User: What surface does this 94-residue minibinder cover on its target, a bacterial guanylate cyclase domain-containing protein?

Target: MHIQPKDPHLQETLLNYSQESDPRKRKALEDDIWQKYGSENTAFVLDMSGFSLLTRKYGIVHYLSMIRRMQLTVEPIIVSHGGRIIKFEADNCFAVFPEPASAARTAITIQHAIAAANILTSEDMDIHVTIGIDYGKILILNEDDMYGDAVNRACKMGEDIGKADDILITKEAMDMIPEEARIEGKPIEVSIGGMNTPAYQIIYRTDAEEEQQ

Starting binder: MSEEKKERIREIAGRILDEILKEIPHLKEAIVLIEIRHEREYGVLIGYIQVNAFNVSEEEKEKIRKVLEKEIPAVAEVFGISPSLVKLVVFSLQ

The predicted pose of the binder on its target:
């Protein structure tokens, strides 16, 4: 069965790359892809916790309802802060932001919004998300997917390393956030691809009454 | 947050959602959020009443805002803040 590609030029170029034996011609094809689809950007990856446990305990429809509620909660926040959603995939959200400061503020706002949303539903509907943030070169392909080292690190932090409610950001992305943004982080080290990567756990609170005390 | 305050928030949010669905009968999806945040720049607590609504006109957004305005005193009372420190947010996506 032959699937019609969304971007035939991209797919043709990728095939030509794989079949090209001349390193110089291969490099030129790579450069063309980066010129057309690449940018320096902030990768933002949000992962919802508890798929296996909640699906087993309450059923798949229960978990799917949580996914929908999460999507409707986070999408307007991401867009209003200048983010571009690349895709929702299962219980994940992939987005890009022009600057890491906007991604970090968005992440904090989302954690507040999720905590507020949890008040309005029963405890078995509680949504918890983990967010990973990095900055670097990103390819956006077919308008619905993103690739790059920054994406990989954001995914690792959001999907594997971070705990529920964590916001993890690489040192590279954090260093681009100006002091006046007042984003606080606790230094951490994370292992990504067998390499120690300096990062921060962003500090935030979702209950202002606890903050006053 | 105390369970008493959470229950009052649920009651307020429920009233908001019921009224919005009456005022905009074609509306299929809406999320109501009621929050309190410490605004570090100003050293004060700010309450928020937010609605995320989809496929609504500018006129319908104004209807939603008026529904939220009615609940400012109740939200202010729950959080123990001045009504002037309660802000309304209406997000709409197409």
């Amino acid at each position: 069965m032959h699937i019609q590609p969304k971007d035939p030029h991209l797919q043709e170029t990728l095939l030509n790359y794989s079949q090209e034996s001349d390193p110089r011609k291969r490099k030129a094809l790579e450069d063309d892809i980066w010129q057309k689809y690449g940018s320096e950007n902030t990768a933002f990856v949000l992962d919802m916790s508890g798929f296996s446990l909640l699906t087993r305990k309450y059923g798949i429809v229960h978990y799917l309802s949580m996914i929908r509620r999460m999507q409707l909660t986070v999408e307007p926040i991401i867009v209003s802060h200048g983010g571009r959603i690349i895709k929702f995939e299962a219980d994940n959200c992939f987005a890009v932001f022009p600057e890491p400061a906007s991604a970090a503020r968005t992440a904090i706002t989302i954690q507040h919004a999720i905590a507020a949303a949890n008040i309005l539903t029963s405890e078995d509907m509680d949504i918890h998300v983990t967010i990973g943030i990095d900055y670097g070169k990103i390819l956006i392909l077919n308008e619905d997917d993103m690739y790059g080292d920054a994406v990989n690190r954001a995914c690792k932090m959001g999907e594997d390393i971070g705990k529920a409610d964590d916001i993890l950001i690489t040192k590279e992305a954090m260093d681009m956030i100006p002091e006046e943004a007042r984003i606080e982080g606790k230094p951490i080290e994370v292992s990504i691809g067998g390499m120690n990567t300096p990062a921060y756990q962003i500090i935030y609170r979702t209950d202002a009454e606890e903050e006053q005390q | 947050m105390s369970e008493e305050k959470k229950e009052r928030i649920r009651e307020i949010a429920g009233r908001i959602l019921d009224e919005i669905l009456k005022e905009i009968p074609h509306l299929k999806e809406a999320i109501v959020l009621i929050e309190i945040r410490h605004e570090r720049e100003y050293g004060v607590l700010i309450g928020y009443i937010q609605v995320n609504a989809f496929n609504v006109s500018e006129e319908e957004k104004e209807k939603i805002r008026k529904v939220l305005e009615k609940e400012i005193p109740a939200v202010a009372e729950v959080f123990g803040i001045s009504p002037s420190l309660v802000k309304l947010v209406v997000f709409s996506l197409q």

Model: A mostly helical one. The binder's strands lie across target L72, P76 and S80 and the stretch from H112 to A117, while its first helix meets target I119 and L120. Every structure and binding outcome here comes from computation rather than experiment.

User: Could R37Y/F54Y boost binding over the starting design?

Model: No, it likely reduces binding sharply. Binder R37 on strand 1 rests against target H112, and binder F54 on strand 2 covers target L72 and P76. With both tyrosines, no reliable pose emerges. A hydroxyl may suit that nonpolar patch poorly, but this step cannot separate the swaps.

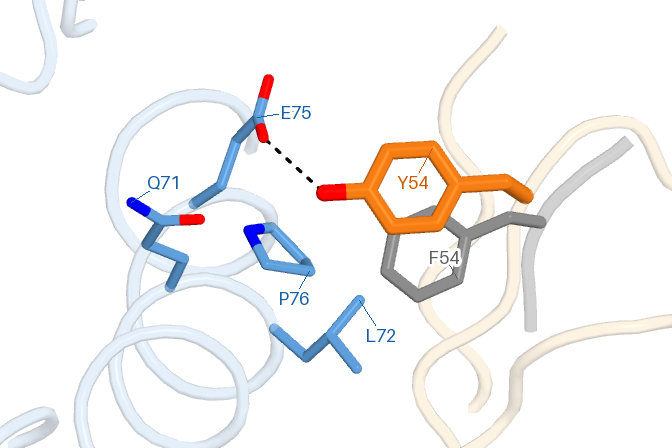
F54Y, with the old side chain gray, the new one orange, and target Q71, L72, E75 and P76 blue. Throughout, dashed lines are the polar contacts of just the one model drawn; only those that persist from model to model count as bonds in the text.

User: Is E29M tolerated without loss of affinity?

Model: No, predicted affinity falls. This loop glutamate forms a salt bridge with target R68 and touches L72. Methionine cannot pair with that charge, which may be why the binder's placement becomes uncertain.

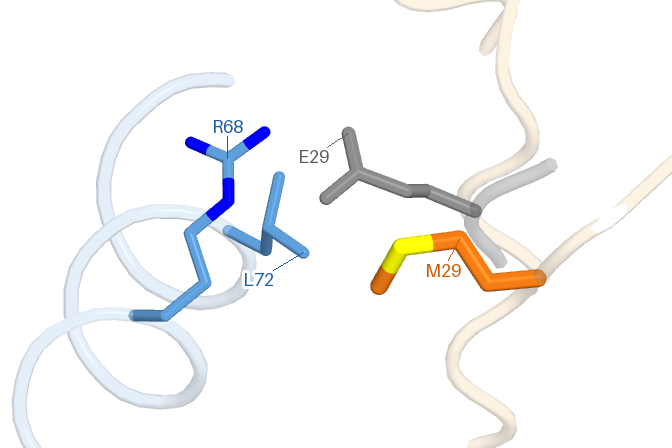
E29M beside target R68 and L72.

User: Tell me whether F91Y leaves binding better or worse.

Model: Neither; predicted binding is about equal. Either ring on strand 3 lies against target P76 and S80, so the hydroxyl seems to add little. The starting design remains the current lead.

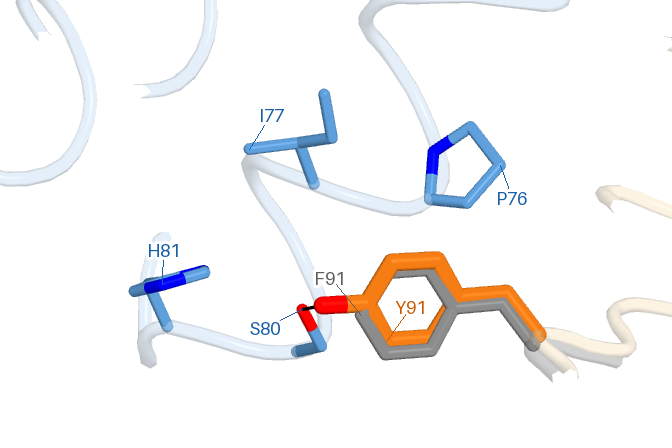
F91Y with target P76, I77, S80 and H81.

User: Would the L93A variant bind better or worse?

Model: Better, by prediction, and it becomes the current lead. On strand 3, alanine keeps leucine's contacts with target E75 and P76 but gives up V79. Elsewhere, binder N52 gains a hydrogen bond to the target's T73 backbone, binder F54 reaches target E75, and binder E41 pairs with target R182. The smaller side chain may let the sheet settle closer.

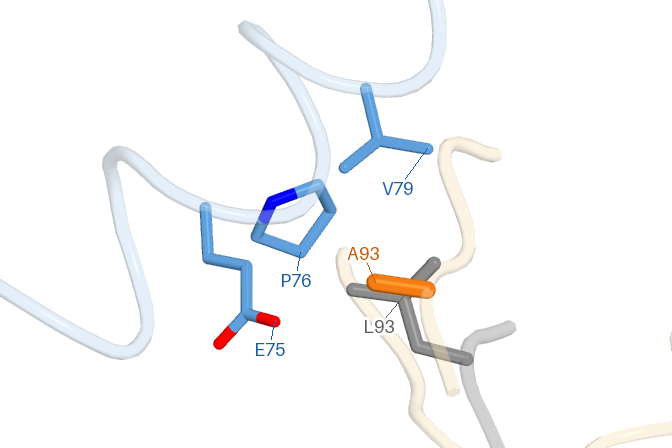
L93A near target E75, P76 and V79.

User: Could R10Y/N52E strengthen binding?

Model: No, a large loss is predicted, with no dependable pose. In the current lead, binder R10 on helix 1 hydrogen-bonds to the backbone of target I119, and binder N52 on strand 2 to that of target L72 and T73. Glutamate cannot donate such bonds and tyrosine has a different reach from arginine, so either swap could be responsible.

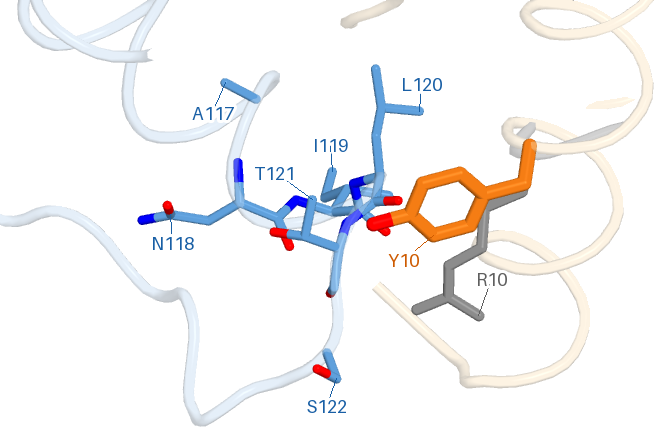
R10Y laid onto the earlier pose, near target I119 and L120.

User: Does affinity survive E29R/R37E?

Model: No, modelled affinity drops steeply and the placement is unclear. Arginine at binder position 29 would face target R68 with a like charge, while glutamate at 37 changes the side chain resting on target H112. Repulsion is a plausible cause, though it is not isolated.

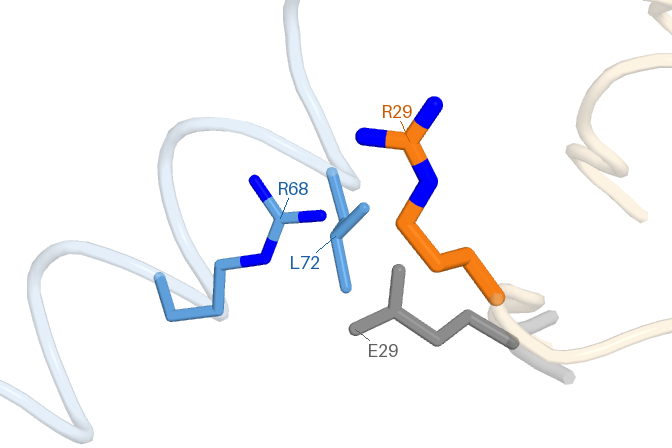
E29R overlaid on the earlier pose, with target R68 and L72.

User: Tell me how E29M/I31Y compares with the current lead.

Model: Predicted binding looks about equal, so neither swap is kept. Binder M29 loses the bridge to target R68. On strand 1, Y31 retains isoleucine's contact with target L72 and adds a hydrogen bond to T73. The pose shifts, moving binder R37 from target H112 to T109. Since E29M alone hurts the starting design, the tyrosine may be compensating.

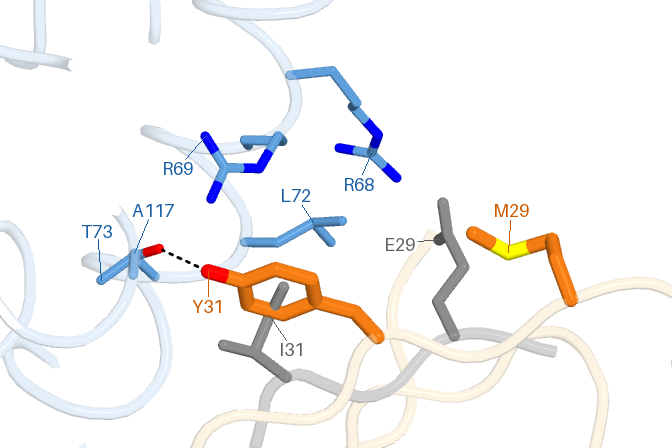
E29M/I31Y with target R68, R69, L72, T73 and A117.

User: Would A13V bind more or less tightly?

Model: More tightly, in the model, and it joins the current lead. Both residues touch target L120 from helix 1, but valine offers more nonpolar surface and probably fits against the leucine more snugly. Binder F91 also picks up target T109.

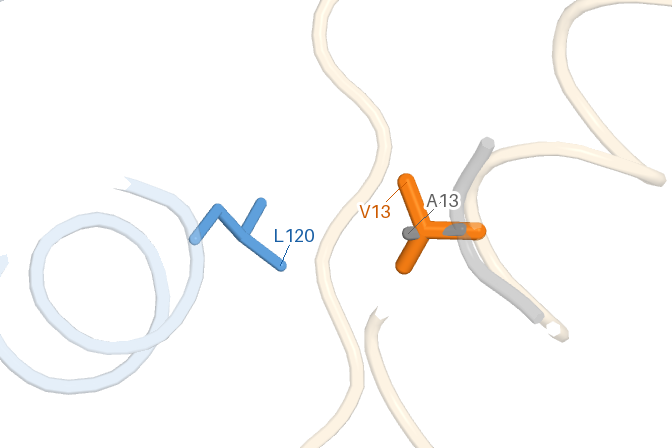
A13V next to target L120.

User: Could V32L improve the binder's grip?

Model: No, it likely weakens binding greatly, leaving no trustworthy pose. Binder V32 on strand 1 only grazes target L120, so its contacts don't explain this. Leucine might disturb the binder's own packing.

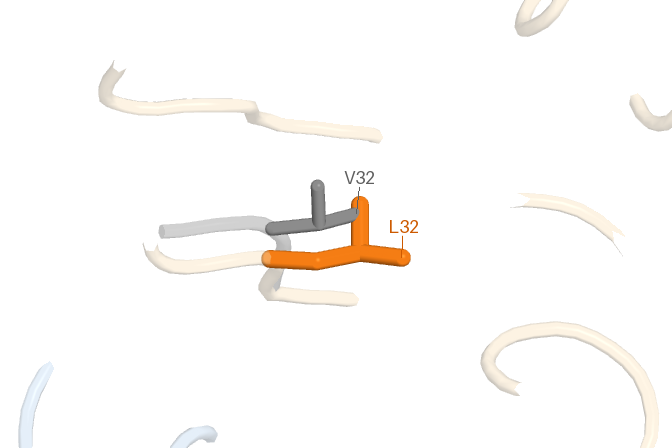
V32L, with no target residue close enough to draw.

User: Is A53I tolerated?

Model: Yes, with predicted affinity about unchanged. This strand 2 position only brushes target P76 with either side chain, so the added bulk apparently finds nothing to cover. The current lead keeps alanine.

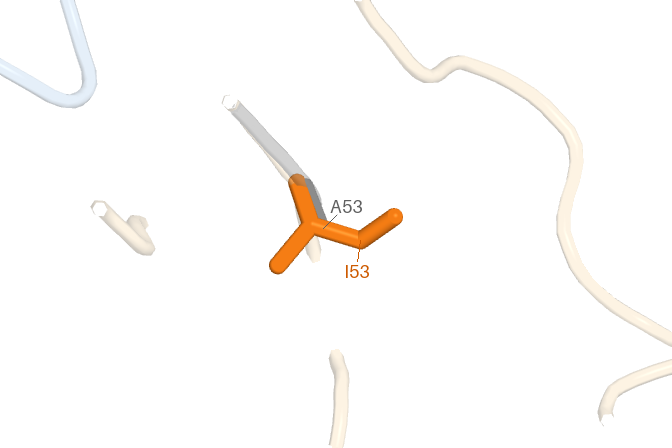
A53I, with no target residue in drawing range.

User: Tell me whether Q50T helps or hurts.

Model: It hurts predicted binding badly, and the pose becomes unreliable. Binder Q50 on strand 2 has only marginal contact with target I77 and A113, too little to explain the loss. A shorter, branched side chain may fit this spot poorly.

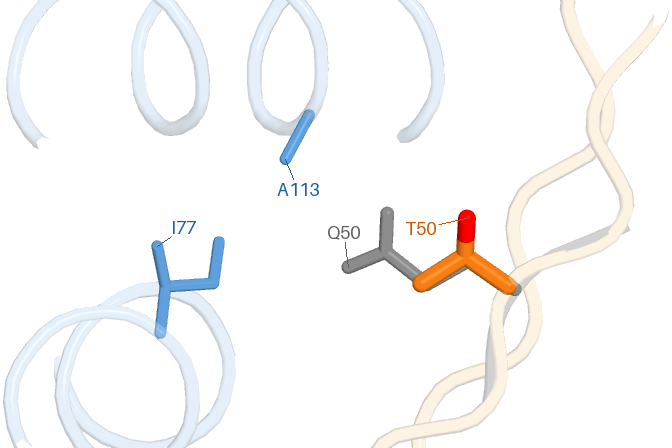
Q50T placed on the earlier pose, near target I77 and A113.

User: Would R40Q bind better or worse than the current lead?

Model: Neither; it is predicted to be about the same and is not carried forward. The binder loop loses its salt bridge with target E184, and glutamine merely skims target R182. That bridge seems dispensable, perhaps because water competes for its charges.

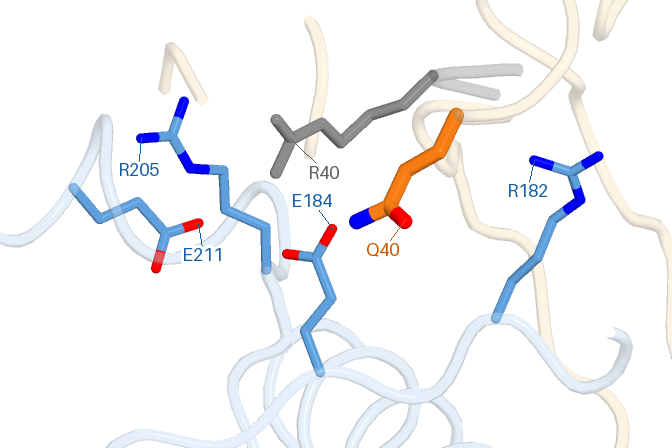
R40Q among target R182, E184, R205 and E211.

User: Could H38Y/F91Y boost binding?

Model: Yes, it likely does, and both swaps enter the current lead. On strand 1, H38 hardly reaches target A208, whereas Y38 lies against target E211 and Q212. Binder Y91 keeps target P76, I77, S80 and H81 but loses T109. Binder I36 gains target A208, and the R40 bridge breaks. F91Y alone is neutral in the starting design, which points to Y38, though the background differs.

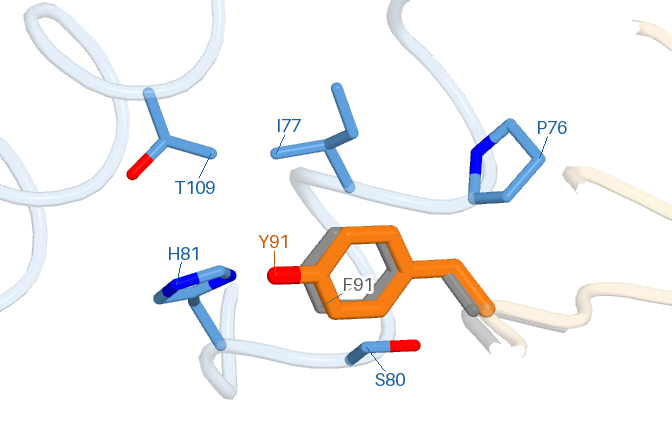
F91Y with target P76, I77, S80, H81 and T109.

User: Can the binder take V89P without losing affinity?

Model: Yes, computed affinity stays about level, and the current lead stands. Neither residue holds a lasting target contact from this strand 3 position. Other contacts reshuffle, with binder Y38 trading its packing for a backbone hydrogen bond to target E209.

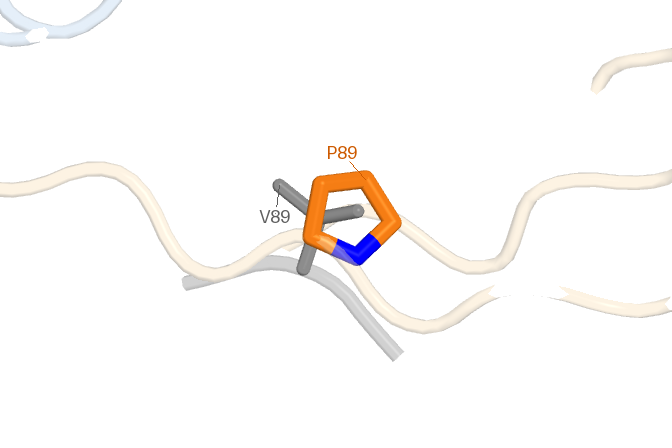
V89P, with no target residue near enough to show.

User: Tell me whether E35S/R37Y leaves binding better or worse.

Model: Better, as modelled, and both are kept. Beforehand, both strand 1 residues lean on target H112. Now binder Y37 holds that contact, while S35 just skirts target A116. Binder I9 gains target I119 and the R40 bridge returns, though binder I36 and Y38 lose their packing. Serine may make room for the ring against the histidine, but neither swap is isolated. The result also casts suspicion on F54Y in the first step.

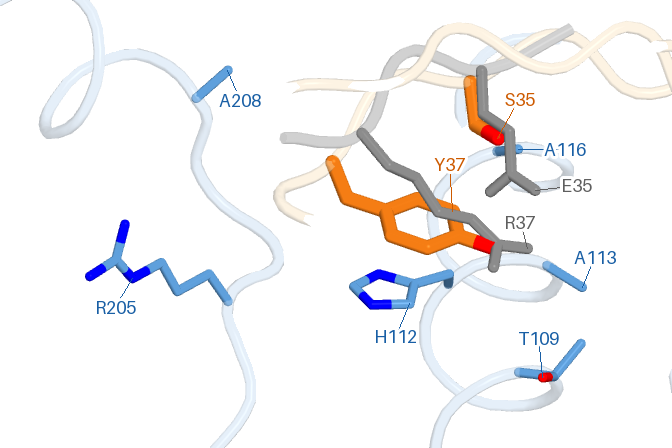
E35S/R37Y near target T109, H112, A113 and A116.

User: Would the V32T variant bind better or worse?

Model: Far worse, by prediction, with no credible pose, so valine stays. Its faint contact with target L120 offers little explanation. Threonine is similar in shape but polar, and leucine also fails, suggesting that the binder needs both valine's shape and its nonpolar character here.

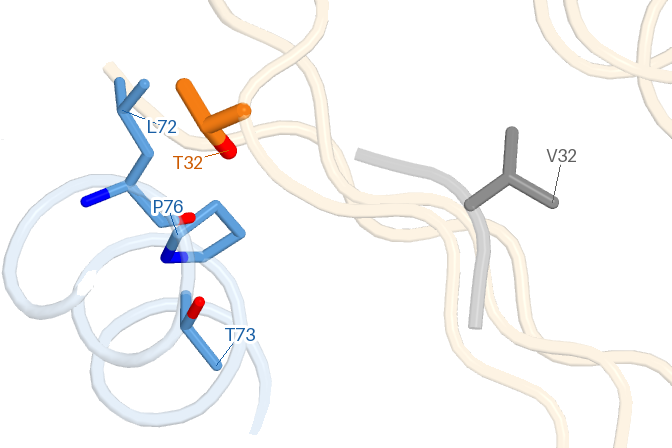
V32T superposed on the earlier pose, with target L72, T73 and P76.

User: Which design is best overall, and what does this target want?

Model: The best carries A13V/E35S/R37Y/H38Y/F91Y/L93A and is predicted to bind far better than the start, with a confidently modelled interface.

Final binder: MSEEKKERIREIVGRILDEILKEIPHLKEAIVLISIYYEREYGVLIGYIQVNAFNVSEEEKEKIRKVLEKEIPAVAEVFGISPSLVKLVVYSAQ

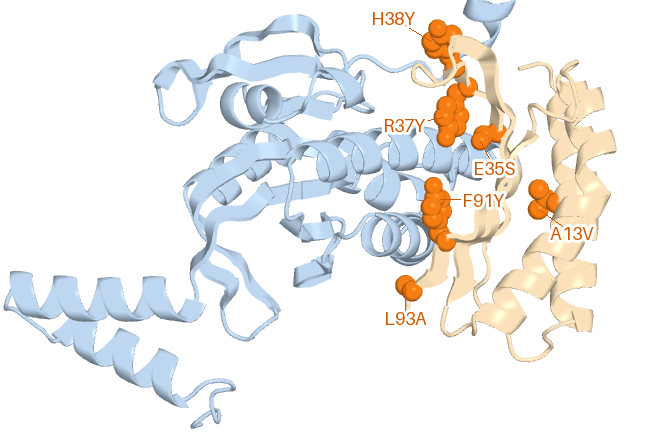
The final complex, with the target pale blue, the binder pale orange and the changed side chains as orange spheres.

The predictions favor largely nonpolar cover for the target's helices. Binder I31, F54 and an aromatic ring at 91 span target L72 to H81, with a small residue at binder position 93. Binder L33 covers target A113, A116 and A117, while binder I9 and V13 meet target I119 and L120. Against target H112, they favor tyrosine at 37 together with serine at 35. Tyrosine at 38 arrives in a favorable pair, although its packing does not persist.

They also favor keeping the polar anchors: binder R10 and N52 bonding to the target's backbone, and binder E29 opposite target R68. The binder's R40 bridge appears optional, and the swaps at 53 and 89 gain nothing.

On the binder, the predictions argue against removing the E29 charge without compensation, and against the pairs R37Y/F54Y, R10Y/N52E and E29R/R37E. They also favor leaving V32 and Q50 alone, since both prove sensitive despite scarcely meeting the target.